The target, a thermonuclease family protein from Propionivibrio, offers its binder a stretch of helical surface with a mixed character. Two greasy side chains, a phenylalanine and an isoleucine, sit among glutamines, with acidic residues toward one end and basic ones toward the other. A binder has to cover the greasy spots without stranding the charges around them. Every structure and every binding result described here was computed; none was measured in a laboratory.

Target sequence: MSFRVFLKNLYCLIFSLAAGSAPAHADIVSGRVVAITDGNTLTLLDATNRRHKVRLAGIDAPELAQDFGQKARTNLSALAFNRQAVADCREFDRYQRELCLVTVSGKDIGLEQVRNGMAWLYPKFSVDQTPQARADYEQAEFQAKIRRFGLWNSKNPTPPWVWRHGLPEE

Starting binder sequence: PRTPEDEEDDEYMKEMAQQAARISLQILARREAAGGNISGEELAEQDQFLAESRQVIVDYLINEAKIAQ

The starting binder is a 69-residue minibinder that meets the target with two helices. Its helix 1 laid M16, Q19, A20 and I23 against the target's F142, while Q26 and R30 reached the acidic residues E138 and D136. On helix 2, F49 covered Q139, F142 and Q143, and E52 paired with R147. Each variant below was compared with the parent sequence, meaning the best design so far.

## D9E + Q19E

Both edits fell on helix 1. In the parent sequence, D9 formed a salt bridge with the target's K155, at the edge of the interface, and Q19 rested against F142. Computed binding was essentially unchanged, and the parent sequence stayed in place. E9 lost the contact with K155, E19 kept its place on F142, and the binder's R30 gained a contact with Q132. The K155 salt bridge probably contributed little.

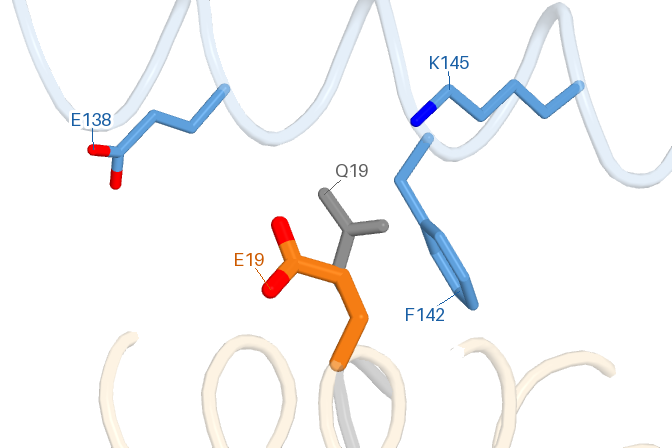
The Q19E edit near target residues E138, F142 and K145, with the old side chain in gray, the new one in orange and the target's residues in blue. Each close-up shows one of several predicted models, with close polar atoms joined by dashes; the discussion ignores those that don't recur across predictions.

## A20S + Q26M + R30L

These three edits ran along helix 1. A20 sat on the target's F142, Q26 hydrogen-bonded to E138, and R30 held D136 through a salt bridge. The combination was predicted to weaken binding severely, so the parent sequence was kept. The model no longer settled on a reliable arrangement, which leaves no new contacts to interpret. Losing the positive charge opposite D136 may have contributed, but the three edits cannot be separated.

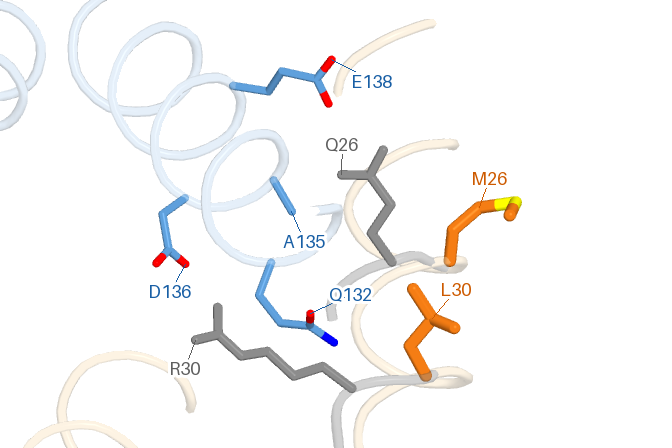
Q26M and R30L laid onto the earlier design's pose, near target residues Q132, A135, D136 and E138.

## Q26L + F49L

Here one edit fell on each helix. Q26 hydrogen-bonded to the target's E138, and F49 lay across Q139, F142 and Q143. The pair was computed to be favorable, by a clear margin, and became the new parent sequence. L26 swapped the hydrogen bond for a greasy contact with A135, L49 touched the same three residues as the phenylalanine had, and I23 now reached E138 as well. These contacts don't show which edit helped.

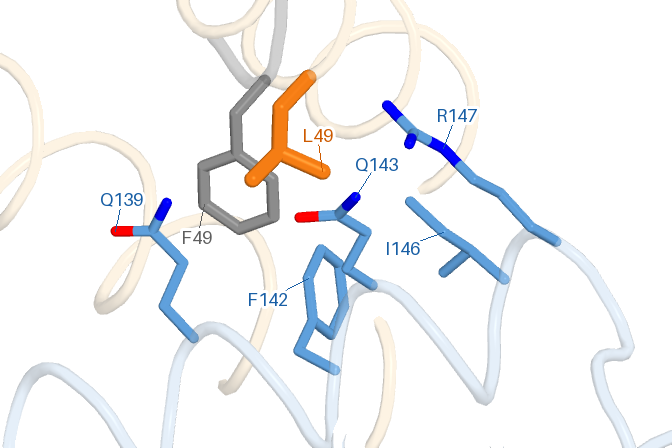
The F49L edit near target residues Q139, F142, Q143, I146 and R147.

## L26Q

This single edit put glutamine back at position 26, where L26 had been resting on the target's A135. It left F49L as the only difference from the starting binder. Computed binding went up clearly again, and the edit was carried forward. Q26 kept the contact with A135 and added hydrogen bonds to E138 and Q139. A polar side chain probably suits this spot because its neighbors are largely polar too.

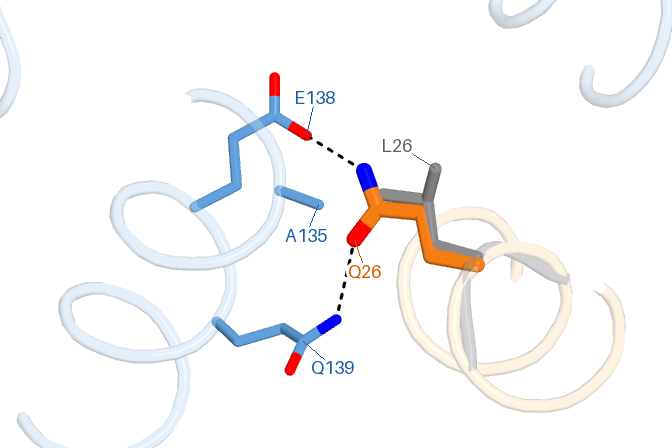
The L26Q edit near target residues A135, E138 and Q139, with the old binder laid onto the new pose.

## A21V + L49F + S53L

A21, on helix 1, had no steady contact with the target. On helix 2, L49 covered the target's Q139, F142 and Q143, while S53 only grazed F142. Together the edits were predicted to strengthen binding clearly, and all three joined the parent sequence. V21 still made no steady contact. F49 now touched Q139, Q143 and I146, and L53 settled firmly against F142. Two contacts disappeared, Q26 with A135 and E52 with I146. The greasy L53 is a plausible contributor, since it suits F142 better than a serine, but the edits were not tested apart.

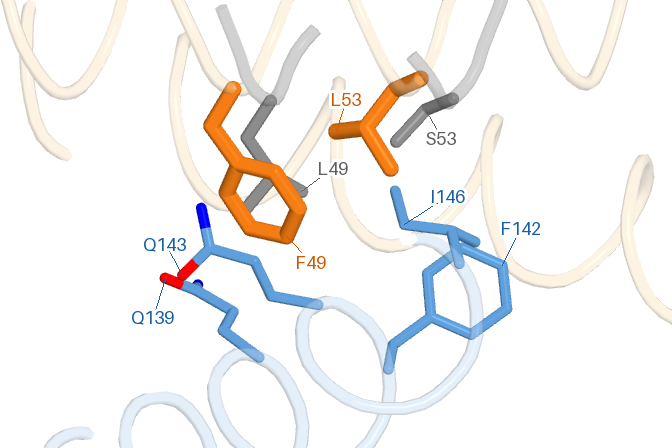
The L49F and S53L edits near target residues Q139, F142, Q143 and I146.

## A20K

A20 is a small side chain on helix 1 that sat directly against the target's F142. Replacing it with lysine was strongly disfavored by the calculation, and the edit was dropped. No dependable pose came out of the model. Lysine is both much longer than alanine and charged, so it was probably a poor fit for a tight spot beside an aromatic ring.

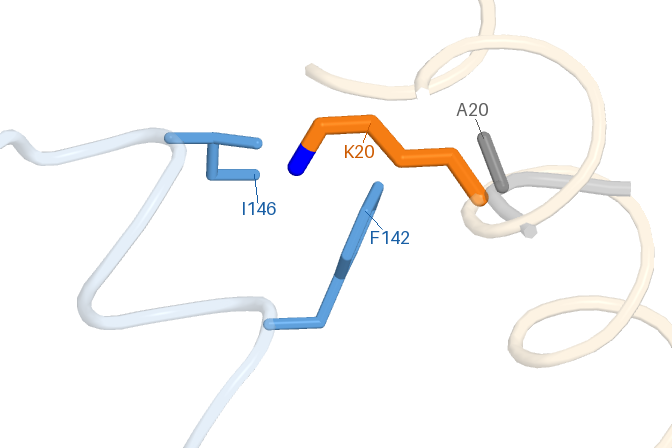
A20K laid onto the earlier design's pose, near target residues F142 and I146.

## M16W + E52T

M16 rested on the target's F142 from helix 1, and E52 on helix 2 formed a salt bridge with R147. Computed binding went down sharply with this pair, so neither edit was kept. W16 actually touched more of the target than methionine had, reaching F142, K145 and I146, and T52 lay against I146. What vanished was the salt bridge to R147, and the extra greasy contact apparently did not make up for it.

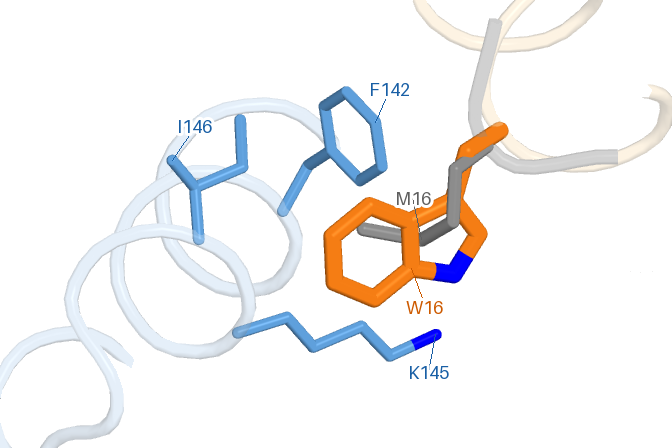
The M16W edit near target residues F142, K145 and I146.

## Q19Y + R30H + F49Y

Q19 touched the target's F142. R30 lay along Q132 and held D136 in a salt bridge, and F49 covered Q139, Q143 and I146. The three edits together were computed to be highly unfavorable, and the parent sequence stood. The predicted complex lost its definition, so the new side chains have no readable contacts. Histidine carries a positive charge less reliably than arginine, which may have loosened the hold on D136, though any of the three could have done the damage.

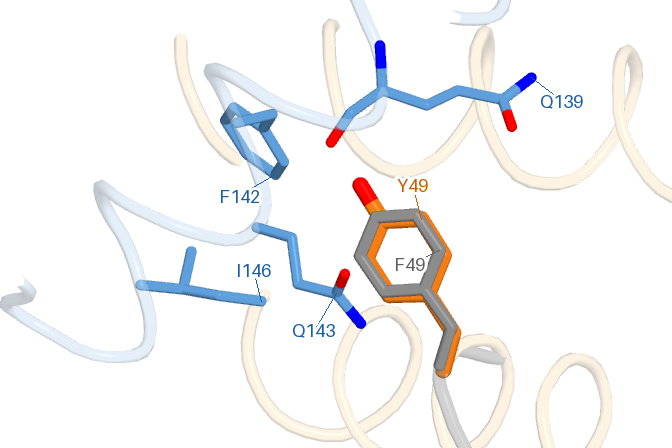
F49Y laid onto the earlier design's pose, near target residues Q139, F142, Q143 and I146.

## M16I + R30E + L53N

M16 and L53 both leaned on the target's F142, one from each helix, while R30 paired with D136 and touched Q132. This variant was predicted to weaken binding by a large margin and was set aside. Again the model gave no trustworthy pose. R30E puts a negative charge where the target already has one, so repulsion from D136 is a likely factor, but the other two edits may have mattered as well.

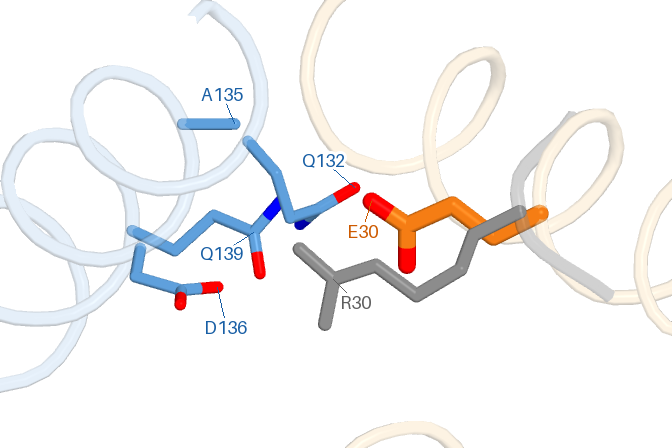
R30E laid onto the earlier design's pose, near target residues Q132, A135, D136 and Q139.

## F49S

This edit tested position 49 alone. F49 sat in the middle of the helix 2 contact, against the target's Q139, Q143 and I146. The change to serine was heavily disfavored by the calculation and went no further. S49 hydrogen-bonded to Q139 and Q143, I27 came to rest on Q139, and E52 hydrogen-bonded to Q143, while Q26 lost its hydrogen bond to Q139. The new polar contacts probably could not replace the broad greasy surface that had covered I146.

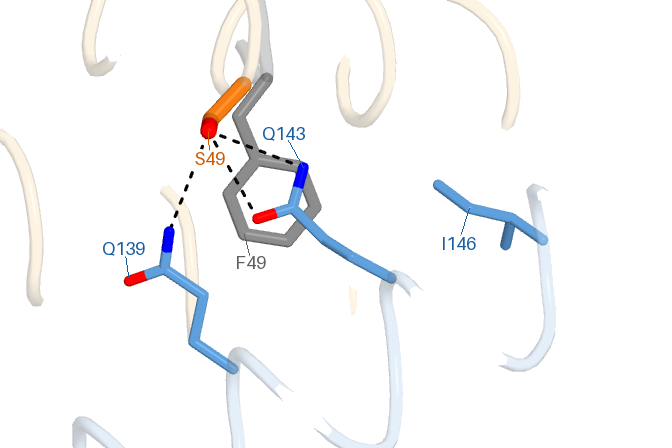
The F49S edit near target residues Q139, Q143 and I146.

## M16R

M16 provided a flexible, greasy contact with the target's F142. With arginine there instead, computed binding went down, plainly but less drastically than for many other variants, and methionine was retained. R16 made only glancing contact with F142 and I146. A charged side chain is likely a weaker partner for these greasy residues.

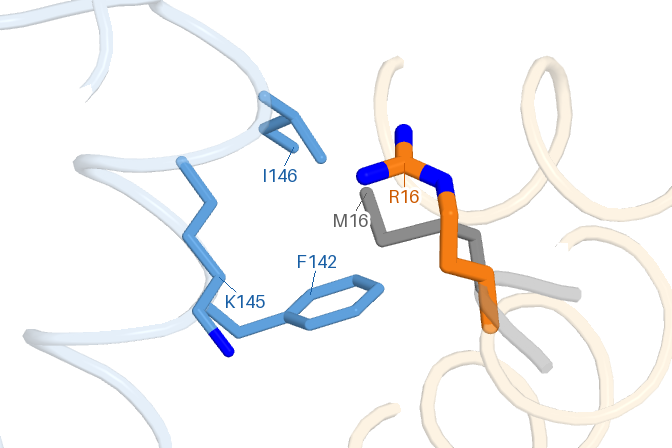
The M16R edit near target residues F142, K145 and I146.

## I23F + L53Q

I23 lay against the target's Q139 and F142 from helix 1, and L53 met F142 from helix 2. Changing both was predicted to weaken binding greatly, and the parent sequence was unchanged. The modelled complex was too uncertain to show any new contacts. Glutamine is more polar than leucine, so F142 may have lost a well-matched neighbor, but the part played by I23F cannot be told from this variant.

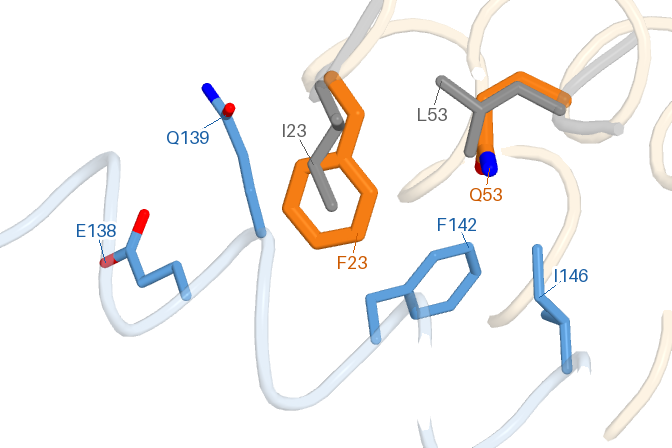
I23F and L53Q laid onto the earlier design's pose, near target residues E138, Q139, F142 and I146.

## I23F + Q26R + E52H

I23 touched the target's Q139 and F142, Q26 hydrogen-bonded to E138 and Q139, and E52 paired with R147. The trio was computed to be unfavorable, to a moderate degree, and was not adopted. Yet its contacts looked rich. F23 touched E138, Q139 and F142. R26 formed a salt bridge with D136, hydrogen-bonded to Q139 and to the backbone of Q132, and lay against A135. H52 rested on I146 and R147, the binder's E45 took over the salt bridge to R147, and L53 also reached I146. R30 lost Q132, and the whole binder shifted. The contacts alone don't explain the drop.

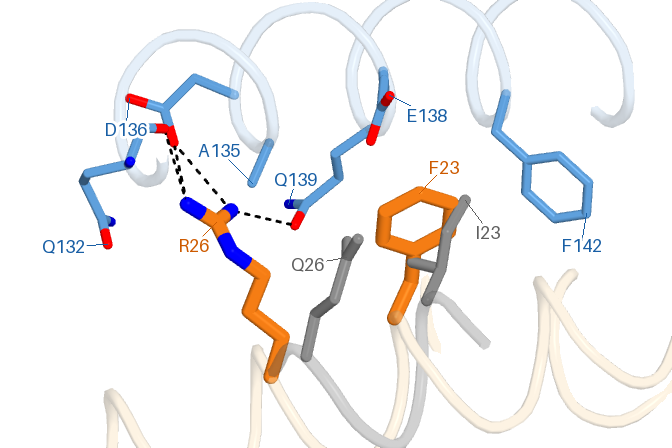
The Q26R and I23F edits near target residues Q132, A135, D136, E138, Q139 and F142.

## M16W + E52K + V56F

M16 covered the target's F142, E52 paired with R147, and V56 sat against I146. The calculation strongly disfavored this combination, which was discarded. No reliable pose emerged. E52K sets a positive charge near the positive R147, and that repulsion probably hurt, although two larger side chains arrived at the same time.

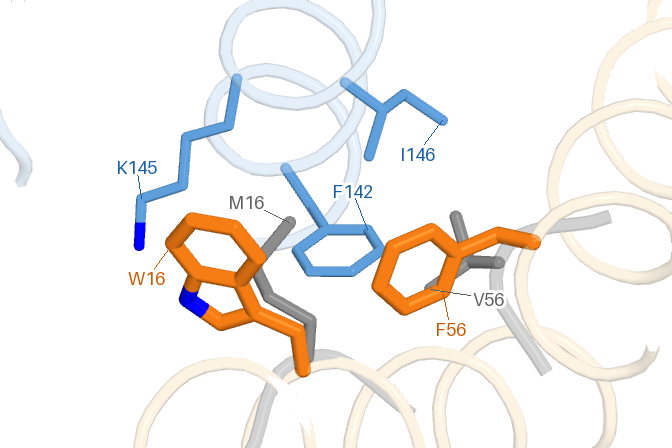
M16W and V56F laid onto the earlier design's pose, near target residues F142, K145 and I146.

## I23N

Position 23 was now edited alone, with I23 starting from its contacts with the target's Q139 and F142. Computed binding fell steeply, and isoleucine stayed. N23 made only faint contact with E138, Q139 and F142. Asparagine is smaller and polar, so it likely gave up the greasy contact that F142 favors.

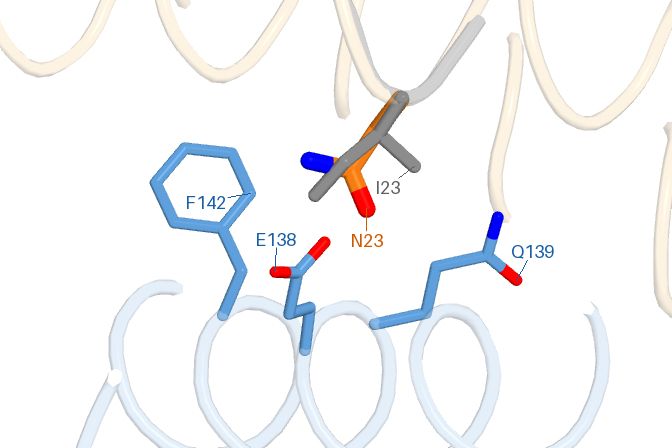
The I23N edit near target residues E138, Q139 and F142.

## D9E + Q19E + N63H

In this parent sequence neither D9 nor N63 had a steady contact with the target, while Q19 touched F142. The variant came out about level with its parent, which was kept. E9 and H63 still made no steady contact, E19 stayed on F142, and E52 gained a hydrogen bond to Q143. Edits away from the target would be expected to matter little, and position 19 seems to accept either side chain.

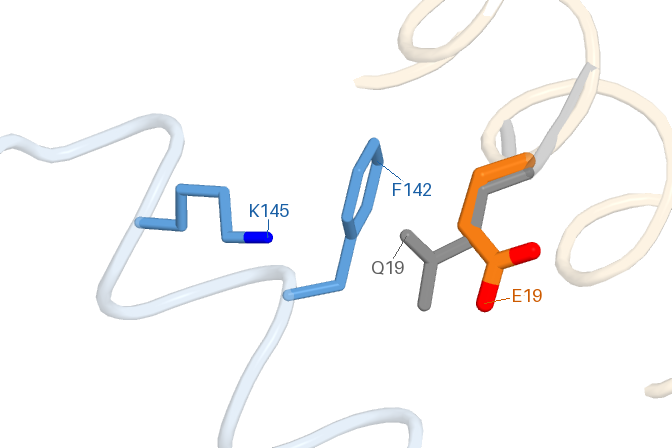
The Q19E edit near target residues F142 and K145.

## I23Q

This edit offered the target's Q139 and F142 a longer polar side chain in place of I23. It was predicted to weaken binding severely and was rejected. Q23 still touched both residues, and its side chain hydrogen-bonded to the backbone of E138. However, Q26 lost its hydrogen bond to Q139, and R30 lost Q132. Polarity beside F142 is the likely problem, since contact itself was maintained.

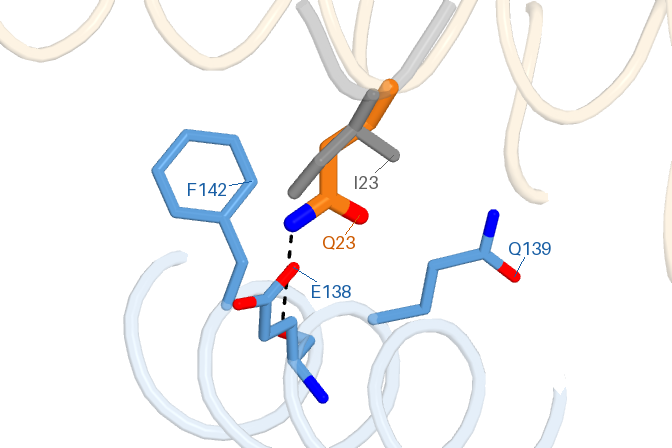
The I23Q edit near target residues E138, Q139 and F142.

## E52A

Changing E52 by itself tested its salt bridge with the target's R147. Computed binding went down by a plain, though not extreme, amount, and glutamate was kept. A52 merely brushed I146. The loss of a negative charge facing R147 is the simplest explanation.

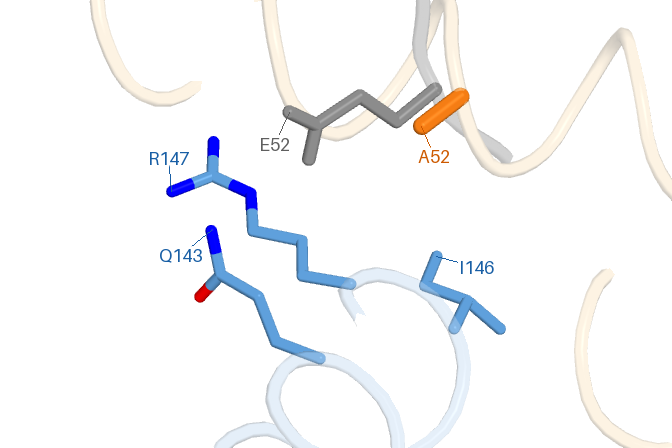
The E52A edit near target residues Q143, I146 and R147.

## I23K + E52Q

I23 touched the target's Q139 and F142, and E52 held R147. Making both edits was computed to be very unfavorable, and the parent sequence held. The model found no dependable pose. A charged lysine is probably unwelcome beside F142, while the neutral Q52 could no longer form a salt bridge with R147; the two effects cannot be weighed separately.

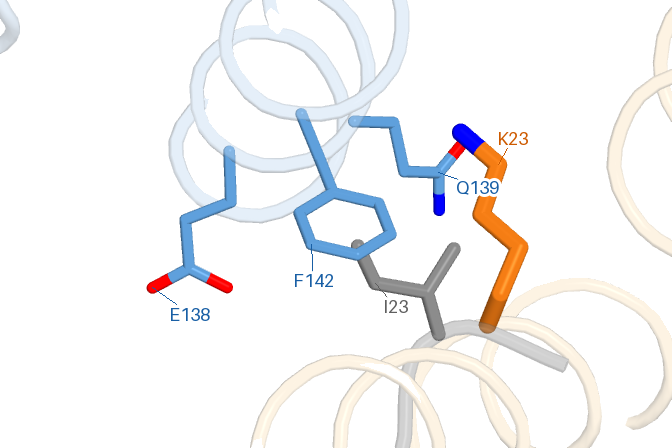
I23K laid onto the earlier design's pose, near target residues E138, Q139 and F142.

## What this target wants from a binder

The best design overall was the variant that brought in A21V + L49F + S53L. Because F49 was also the original residue, it differs from the starting binder only by A21V and S53L, and its binding is predicted to be far stronger.

Final binder sequence: PRTPEDEEDDEYMKEMAQQAVRISLQILARREAAGGNISGEELAEQDQFLAELRQVIVDYLINEAKIAQ

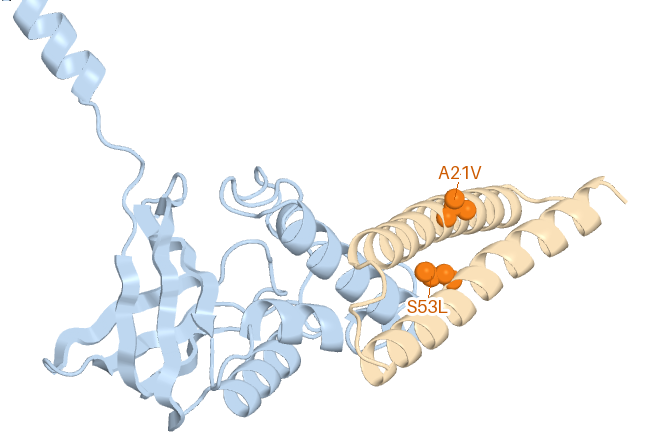
The whole final complex, with the target in pale blue, the binder in pale orange, and the side chains that differ from the start shown as orange spheres.

The predictions favor a greasy core around the target's F142 and I146, framed by matched charges. Position 23 is the clearest case: isoleucine was favored, and asparagine and glutamine each failed badly on their own. Position 49 needs a large greasy side chain. Phenylalanine and leucine both appeared in improving designs, while serine alone was very costly. Position 16 favors methionine over arginine, and position 20 favors a small alanine over lysine. Leucine at 53 looks helpful against F142, but it arrived with other edits, as did every later change there. V56 touches I146, and its one replacement was also tested in company.

Around that core, glutamine at 26 did better than leucine in a direct swap, facing E138 and Q139. Glutamate at 52 suits R147, and removing it alone was unfavorable. Arginine at 30 pairs with D136, and every variant that replaced it fared much worse, though never with that edit alone. Positions 9, 19 and 63 tolerated the mild changes tried.

What to avoid, then, is polar or charged side chains against F142, and like charges facing D136 or R147. More contacts are no guarantee either: several variants gained contacts and were still predicted to bind less well.